# Minibinder substitutions at the interface with thiol peroxidase

The target was thiol peroxidase from Listeria monocytogenes serotype 4b.

Target sequence: MTQVTFKHNPVTLVGTERKVGDKAPNFTVVNRDLEEVTLHDYDGKVRLISVVPSIDTSVCSTQTRKFNEEASNLDNTVVLTISVDLPFAQKKWCAAEGLPNAITLSDHRDLSFGEAYGVVMKELRLLARSVFVVNAAGEIVYTEVVPEGSDHPNYEAAIEAAKKA

Starting binder sequence: GIEELRREAEGISEDDLRGWARLRNRALREFIRVMEEEGLDSERAKAAQALLETVEERLAKAMERYEREQAQ

Predicted complex (target, then binder):
């Protein structure tokens, strides 16, 4: 069982932990236009799922920018940024950061993504910093749950996994 | 602090979605700050967590109302 901290305090992860080789579980999240979006809306594409606790912190901004800038050049690949921030907060952030084309998805309603991927930090009702890569066939080929939520993920490893997917 | 955020909550109308969203973000930051300073088990951290839970409940109701109005 992966144990994580946030600002160096132990937090409780809830949901179903996933591993490489799993069929990626579905989820229902909300885009910036308040439309429901699921994993299957991107079937046939490699999906780099960039999970952040809160979009408006510096590490979350760097994570979102780095994956969106670097993965936009990969064949048949989409970057999905998921947090519990409300859709209008995600929209405002994207505009302020100069990333209007980034796909941001909100897990605020019922934590559907967080529970399915085992990354809900119960005490904070935020998603643990993590990265998942799902190949075109719907299989998880990369997982990373960052042990301390204030630290960056391994960007190079995640991007390499997306390239090889 | 916590008491300041509680007083601000009293001034937000129940359907003010953006007001509740701003207060929720501030309550979350306060909880994280207290958690860092005193740990999750401290009385202040428990109070901050309870405030955050209350604000999130109010935000959820405001968001549900907003969504119903958009569907009409």

All structures and changes in binding described here were computed predictions, not measurements.

## Binder helices 2 and 3

The first mutant, I32M/E56R, scored slightly above the starting design. On binder helix 2, M32 rested against target F6, as isoleucine had. On helix 3, E56 had only grazed target R125, whereas R56 lay against it, despite their like charges, and hydrogen-bonded to the backbone of target L124. That bond was a plausible source of the gain, although this mutant did not separate the substitutions. Both were carried forward in the incumbent, the best design so far.

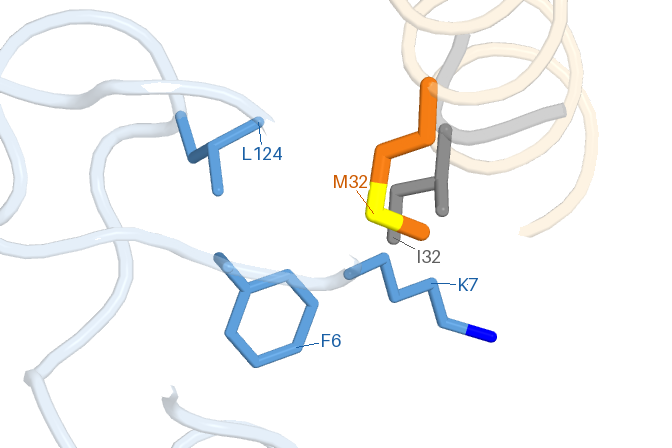
I32M beside target F6, K7 and L124, with the old side chain in gray, the new one in orange and target residues in blue. Throughout, dashed lines are the polar contacts of just the one model drawn; a bond that most other predictions lack is treated as absent in the text.

R18M/E67W was a poorer predicted binder than the incumbent. On helix 2, M18 made fuller contact with target F88 than arginine had. On helix 3, E67 had formed a hydrogen bond to target H108 and a salt bridge with target R109; tryptophan lost both and instead lay across target V30, L34, H108 and R109. The added packing may have been too little to repay the loss of those polar bonds. Neither substitution was kept.

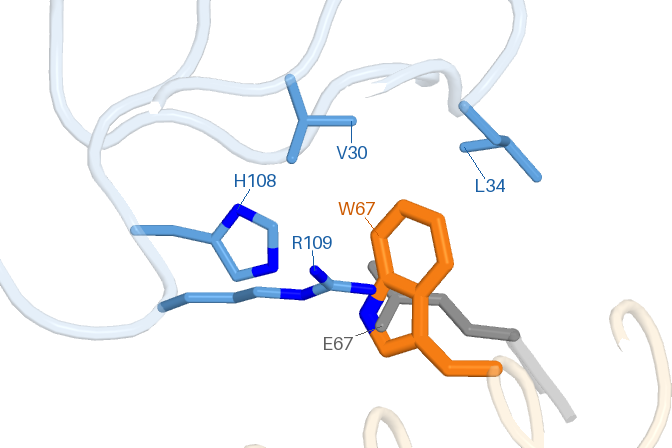
E67W with target V30, L34, H108 and R109.

R18E/Q70R scored about level with the incumbent, which stayed in place. Binder position 18 exchanged a glancing contact with target F88 for a salt bridge with target K92, while R70 on helix 3 leaned on target L34 much as glutamine had. Binder M63 shifted from target L86 to L34, and binder E53 met target R125. The new charge pair came with no net benefit.

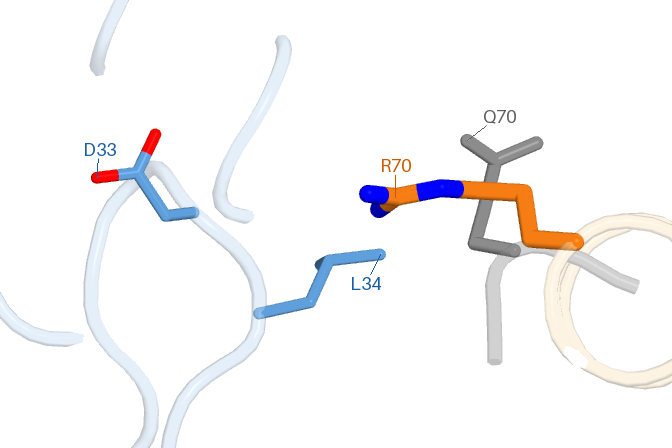
Q70R near target D33 and L34.

## Binder helix 2, the following loop and the contact with target L34

E36S/Y66L scored far below the incumbent. E36 on helix 2 had only skimmed target K7 and N9, and Y66 on helix 3 had rested on target L34. The mutant could not be placed on the target with confidence, so there were no reliable new contacts to compare. Both side chains became smaller, but the loss could not be assigned to either.

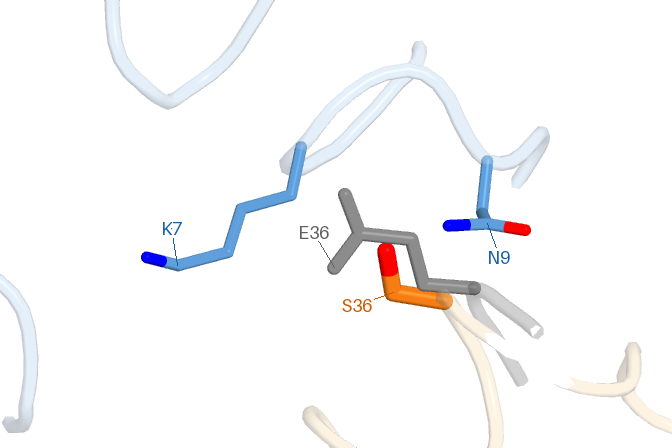
E36S alongside target K7 and N9.

F31E/M35S was also a much poorer predicted binder. Both original helix 2 residues had pressed against target L124, with M35 also reaching target N9, and the mutant had no dependable bound arrangement. A charged glutamate and a small polar serine are ill suited to covering a leucine, so the pair probably removed an important hydrophobic patch.

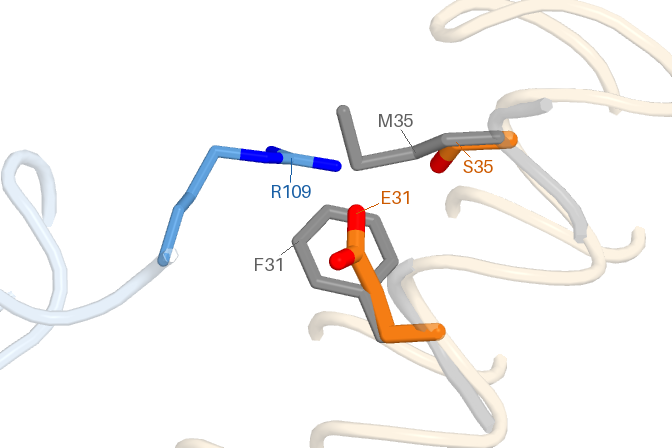
F31E/M35S with target R109, the old binder overlaid on the new pose.

D41Q scored slightly above the incumbent and replaced it. Neither aspartate nor glutamine at this binder loop position made a lasting contact with the target. Nearby, however, binder E36 gained a salt bridge with target K7, and binder L40 gained a backbone hydrogen bond to target N9. Removing the charge may have helped indirectly, by altering how the loop sat.

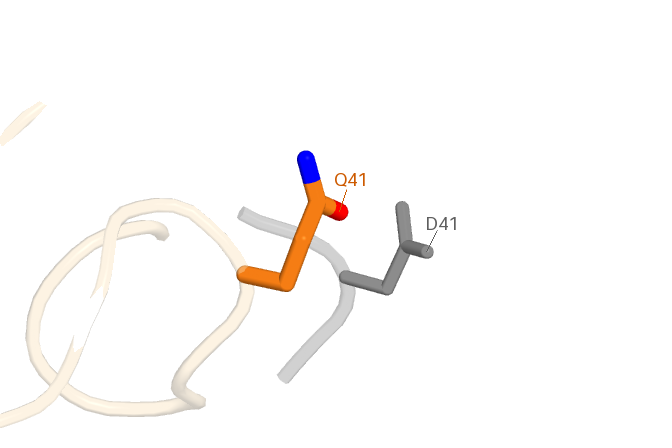
D41Q, with no target residue near enough to be drawn.

With R24P, the design fell far below the incumbent. R24 on helix 2 had formed a salt bridge with target D85, whereas proline only brushed target L86. Binder L17 and R18 also came away from target F88, although binder N25 and M63 found new contacts. Proline lacks the backbone NH that a helix uses for hydrogen bonding, so distortion of helix 2 may have compounded the loss of the salt bridge.

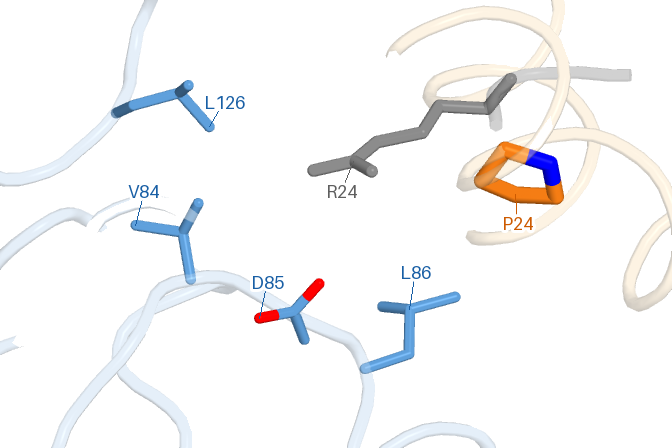
R24P with target V84, D85, L86 and L126.

Y66I was a slightly poorer predicted binder and was set aside. The tyrosine had lain against target L34, which the shorter isoleucine scarcely reached. Binder M63 picked up contact with that leucine, and binder E53 paired with target R125. Target D56 lost its salbridge partner, binder R29, but gained a hydrogen bond from binder N25. These exchanges may have cushioned the loss of the aromatic ring.

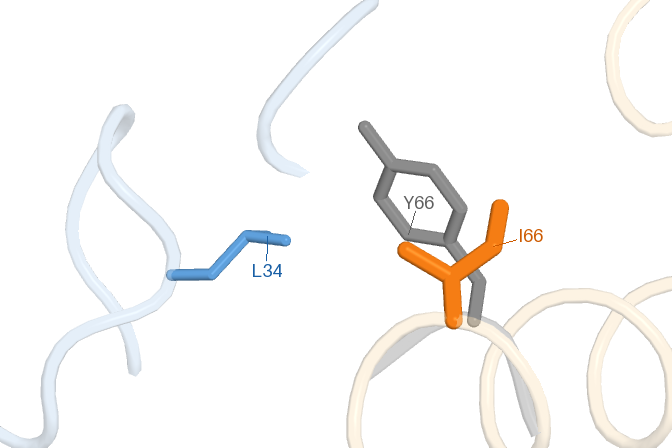
Y66I next to target L34.

## The target's E123–R125 loop

R56M scored below the incumbent. Methionine still lay along target R125 and removed the close approach of positive charges, but its side chain could not donate arginine's hydrogen bond to the backbone of target L124. Farther off, binder M35 lost contact with target F6 and L124, and binder E36 lost its salt bridge. The result suggested that the hydrogen bond was worth more than the repulsion cost.

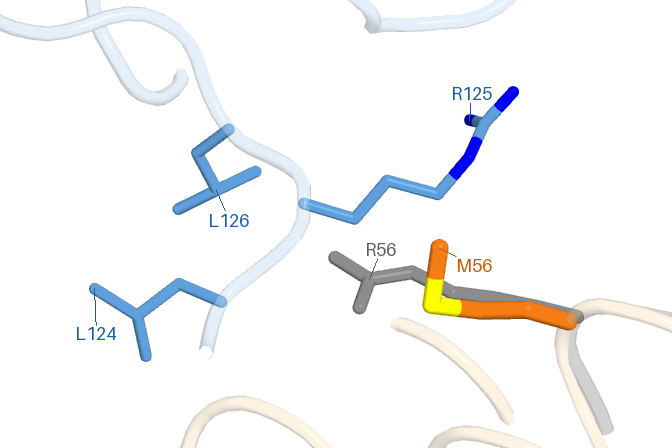
R56M with target L124, R125 and L126.

Q49R/Q70M came out roughly even with the incumbent and was not adopted. On helix 3, R49 preserved glutamine's hydrogen bond to the backbone of target E123 and added packing against that residue. M70 made thinner contact with target L34 than Q70 had. Binder R56 also stopped resting on target R125, and the salbridge between binder E36 and target K7 disappeared, so gains and losses may have cancelled.

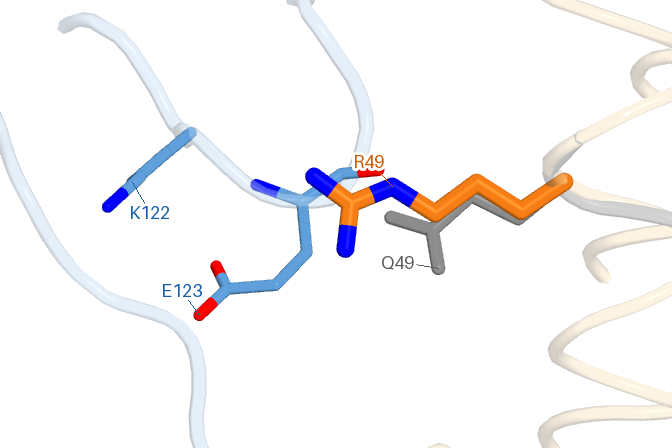
Q49R beside target K122 and E123.

F31Y produced a far poorer predicted binder. Phenylalanine had sat against target L124, and with tyrosine no trustworthy complex emerged. The two residues differ only by a hydroxyl group, which suggested that the site had no room for the extra atom or no partner for a buried polar group.

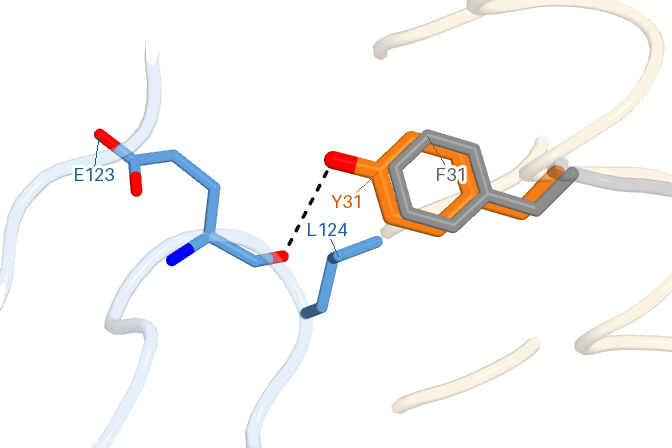
F31Y near target E123 and L124.

Q49L/E53R, both on helix 3, scored far below the incumbent. Q49 had hydrogen-bonded to the backbone of target E123, and E53 had lightly touched target R125; the mutant's placement was too uncertain to interpret. A leucine side chain cannot make that bond, and R53 would bring more positive charge near target R125 and binder R56. Either effect, or both, could have been responsible.

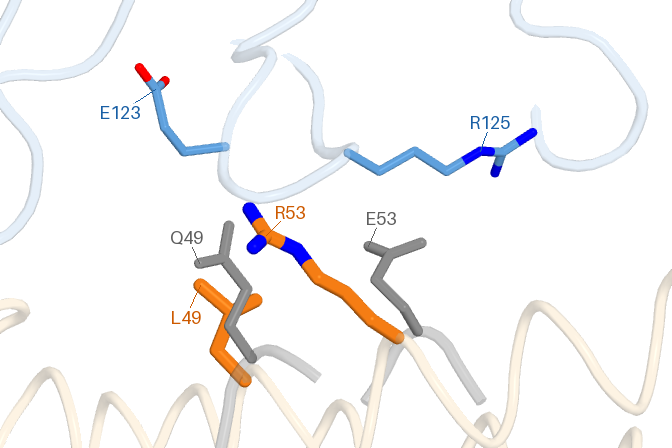
Q49L/E53R with target E123 and R125.

F31A was a much poorer predicted binder than the incumbent. The ring that had covered target L124 was cut back to a methyl group, and the binder no longer had a credible position on the target. Alanine is nonpolar and suits a helix, so the missing bulk was the likely cause. Together with F31Y, this pointed to a closely fitted site for phenylalanine.

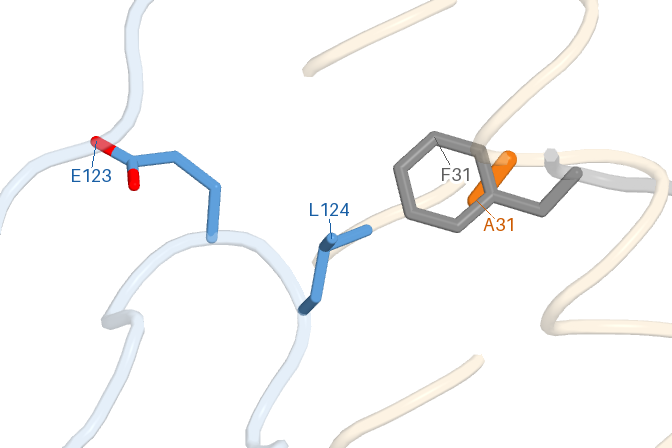
F31A alongside target E123 and L124.

F31E/M35W likewise scored far below the incumbent. Before the change, F31 had contacted target L124, while M35 had nestled among target F6, K7, N9 and L124 and made a backbone hydrogen bond to N9. The mutant gave no reliable contacts. F31E had now fared badly with either a small or a large residue at position 35. Loss of the phenylalanine could account for both results, leaving the tolerance of position 35 unresolved.

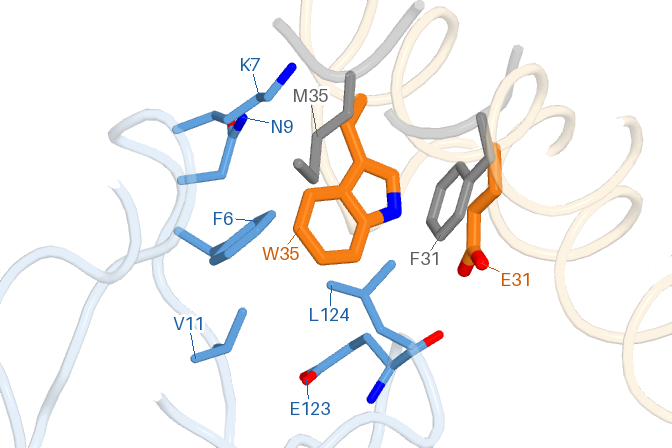
F31E/M35W with target F6, K7, N9, V11, E123 and L124.

R56E, which restored the starting residue, scored below the incumbent. Glutamate lay against target R125 and formed a salt bridge with it, but the hydrogen bond to the backbone of target L124 was gone. Among other shifts, binder R18 and A21 left target F88, while binder F31 and Q49 settled against target E123. Because M32 remained, this mutant isolated the advantage of arginine at position 56. As with R56M, bonding to the backbone appeared to matter more than charge compatibility.

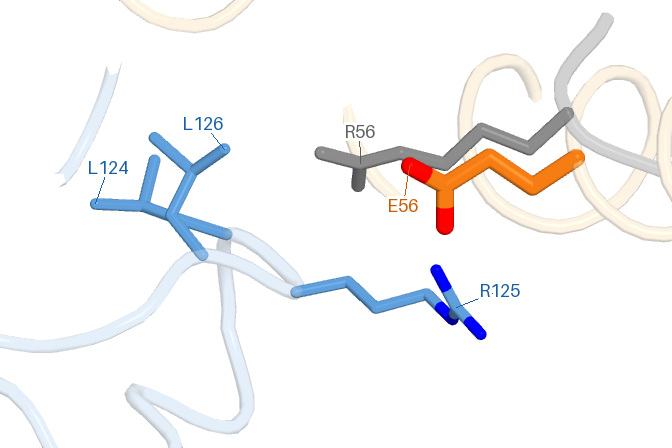
R56E beside target L124, R125 and L126.

R18E/R56E was also a poorer predicted binder. E18 only grazed target F88, where arginine had made full contact, and E56 lost the bond to the backbone of target L124 while hardly reaching target R125. Binder L17 also parted from target F88, and binder M35 from target F6. Since R56E alone had been unfavorable, any additional cost of R18E was unclear.

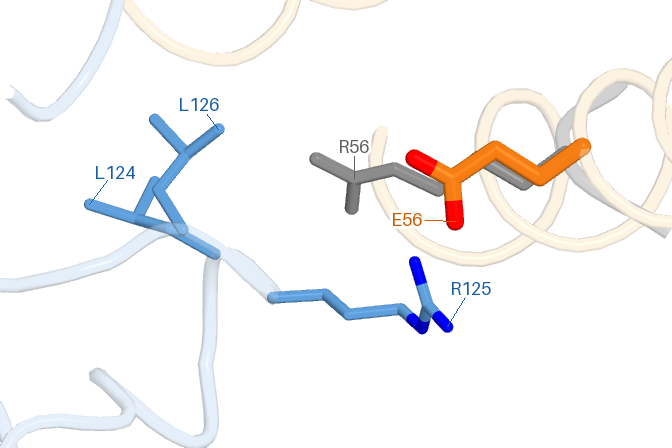
R56E in the double mutant, with target L124, R125 and L126.

## Binder helix 2 at target F88 and K7

L17A/E36G scored above the incumbent, and both substitutions were kept. L17 had rested on target F88, which alanine merely brushed. E36 had lain against target K7 and formed a salt bridge with it, whereas glycine only skimmed target N9. On helix 3, M63 and Y66 gained contact with target F88, and E67 with target L34, although R29, M32 and M35 on helix 2 lost contacts. The local changes did not explain the improvement. Smaller side chains may have let helix 3 settle closer, but neither substitution could be credited alone.

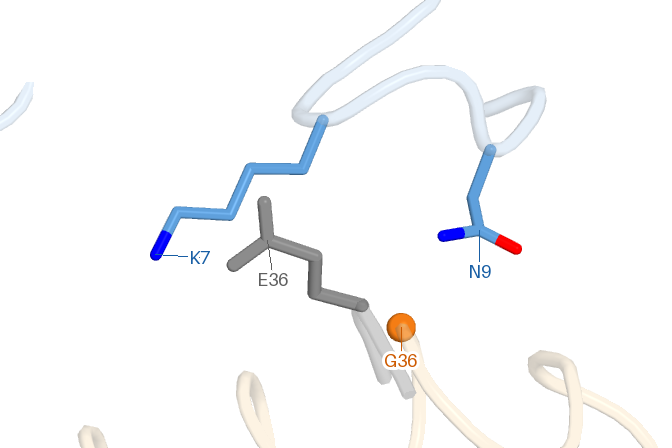
E36G near target K7 and N9.

## The interface as a whole

The best design overall carried L17A/I32M/E36G/D41Q/E56R. It was a far better predicted binder than the starting design, and its interface was modelled with moderate confidence.

Final binder sequence: GIEELRREAEGISEDDARGWARLRNRALREFMRVMGEEGLQSERAKAAQALLETVRERLAKAMERYEREQAQ

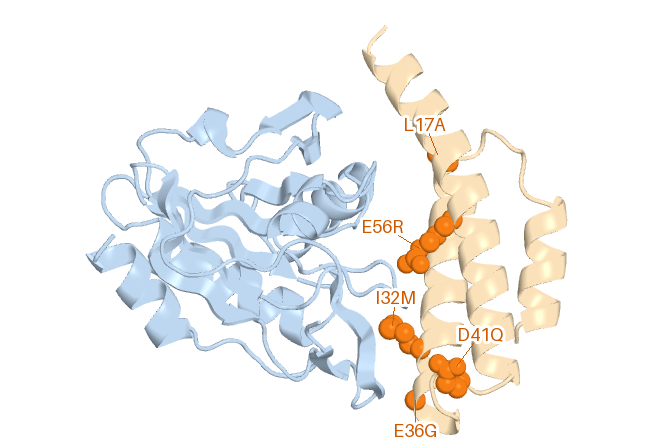
The whole final complex, with the target in pale blue, the binder in pale orange and side chains that differ from the start as orange spheres.

The predictions favored a binder that engaged the target loop around L124 through both hydrophobic packing and hydrogen bonds to its backbone. The clearest preferences were phenylalanine at binder position 31, against the target L124 side chain, and arginine at position 56, reaching that residue's backbone. Nonpolar neighbors extended the patch in the final model, with binder L28 on target L126, binder M32 on target F6 and L124, and binder M35 on target N9. A hydrogen-bond donor also seemed to suit binder position 49, though it was changed only in pairs.

A second patch placed binder R18, A21, L59, M63 and Y66 over target L86 and F88, with tyrosine slightly preferred to isoleucine at 66. Beside it, binder E67 complemented target H108 and R109. Small residues at binder positions 17 and 36 were favored together, and glutamine was slightly favored over aspartate at 41.

The predictions argued against tyrosine, alanine or glutamate at binder position 31, methionine or glutamate at 56, and proline at 24 within helix 2. The pairs R18M/E67W, E36S/Y66L and Q49L/E53R were also disfavored. Salt bridges alone were a poor guide: new ones to target K92 and R125 came without improvement, while the best design gave up those to target K7 and D56.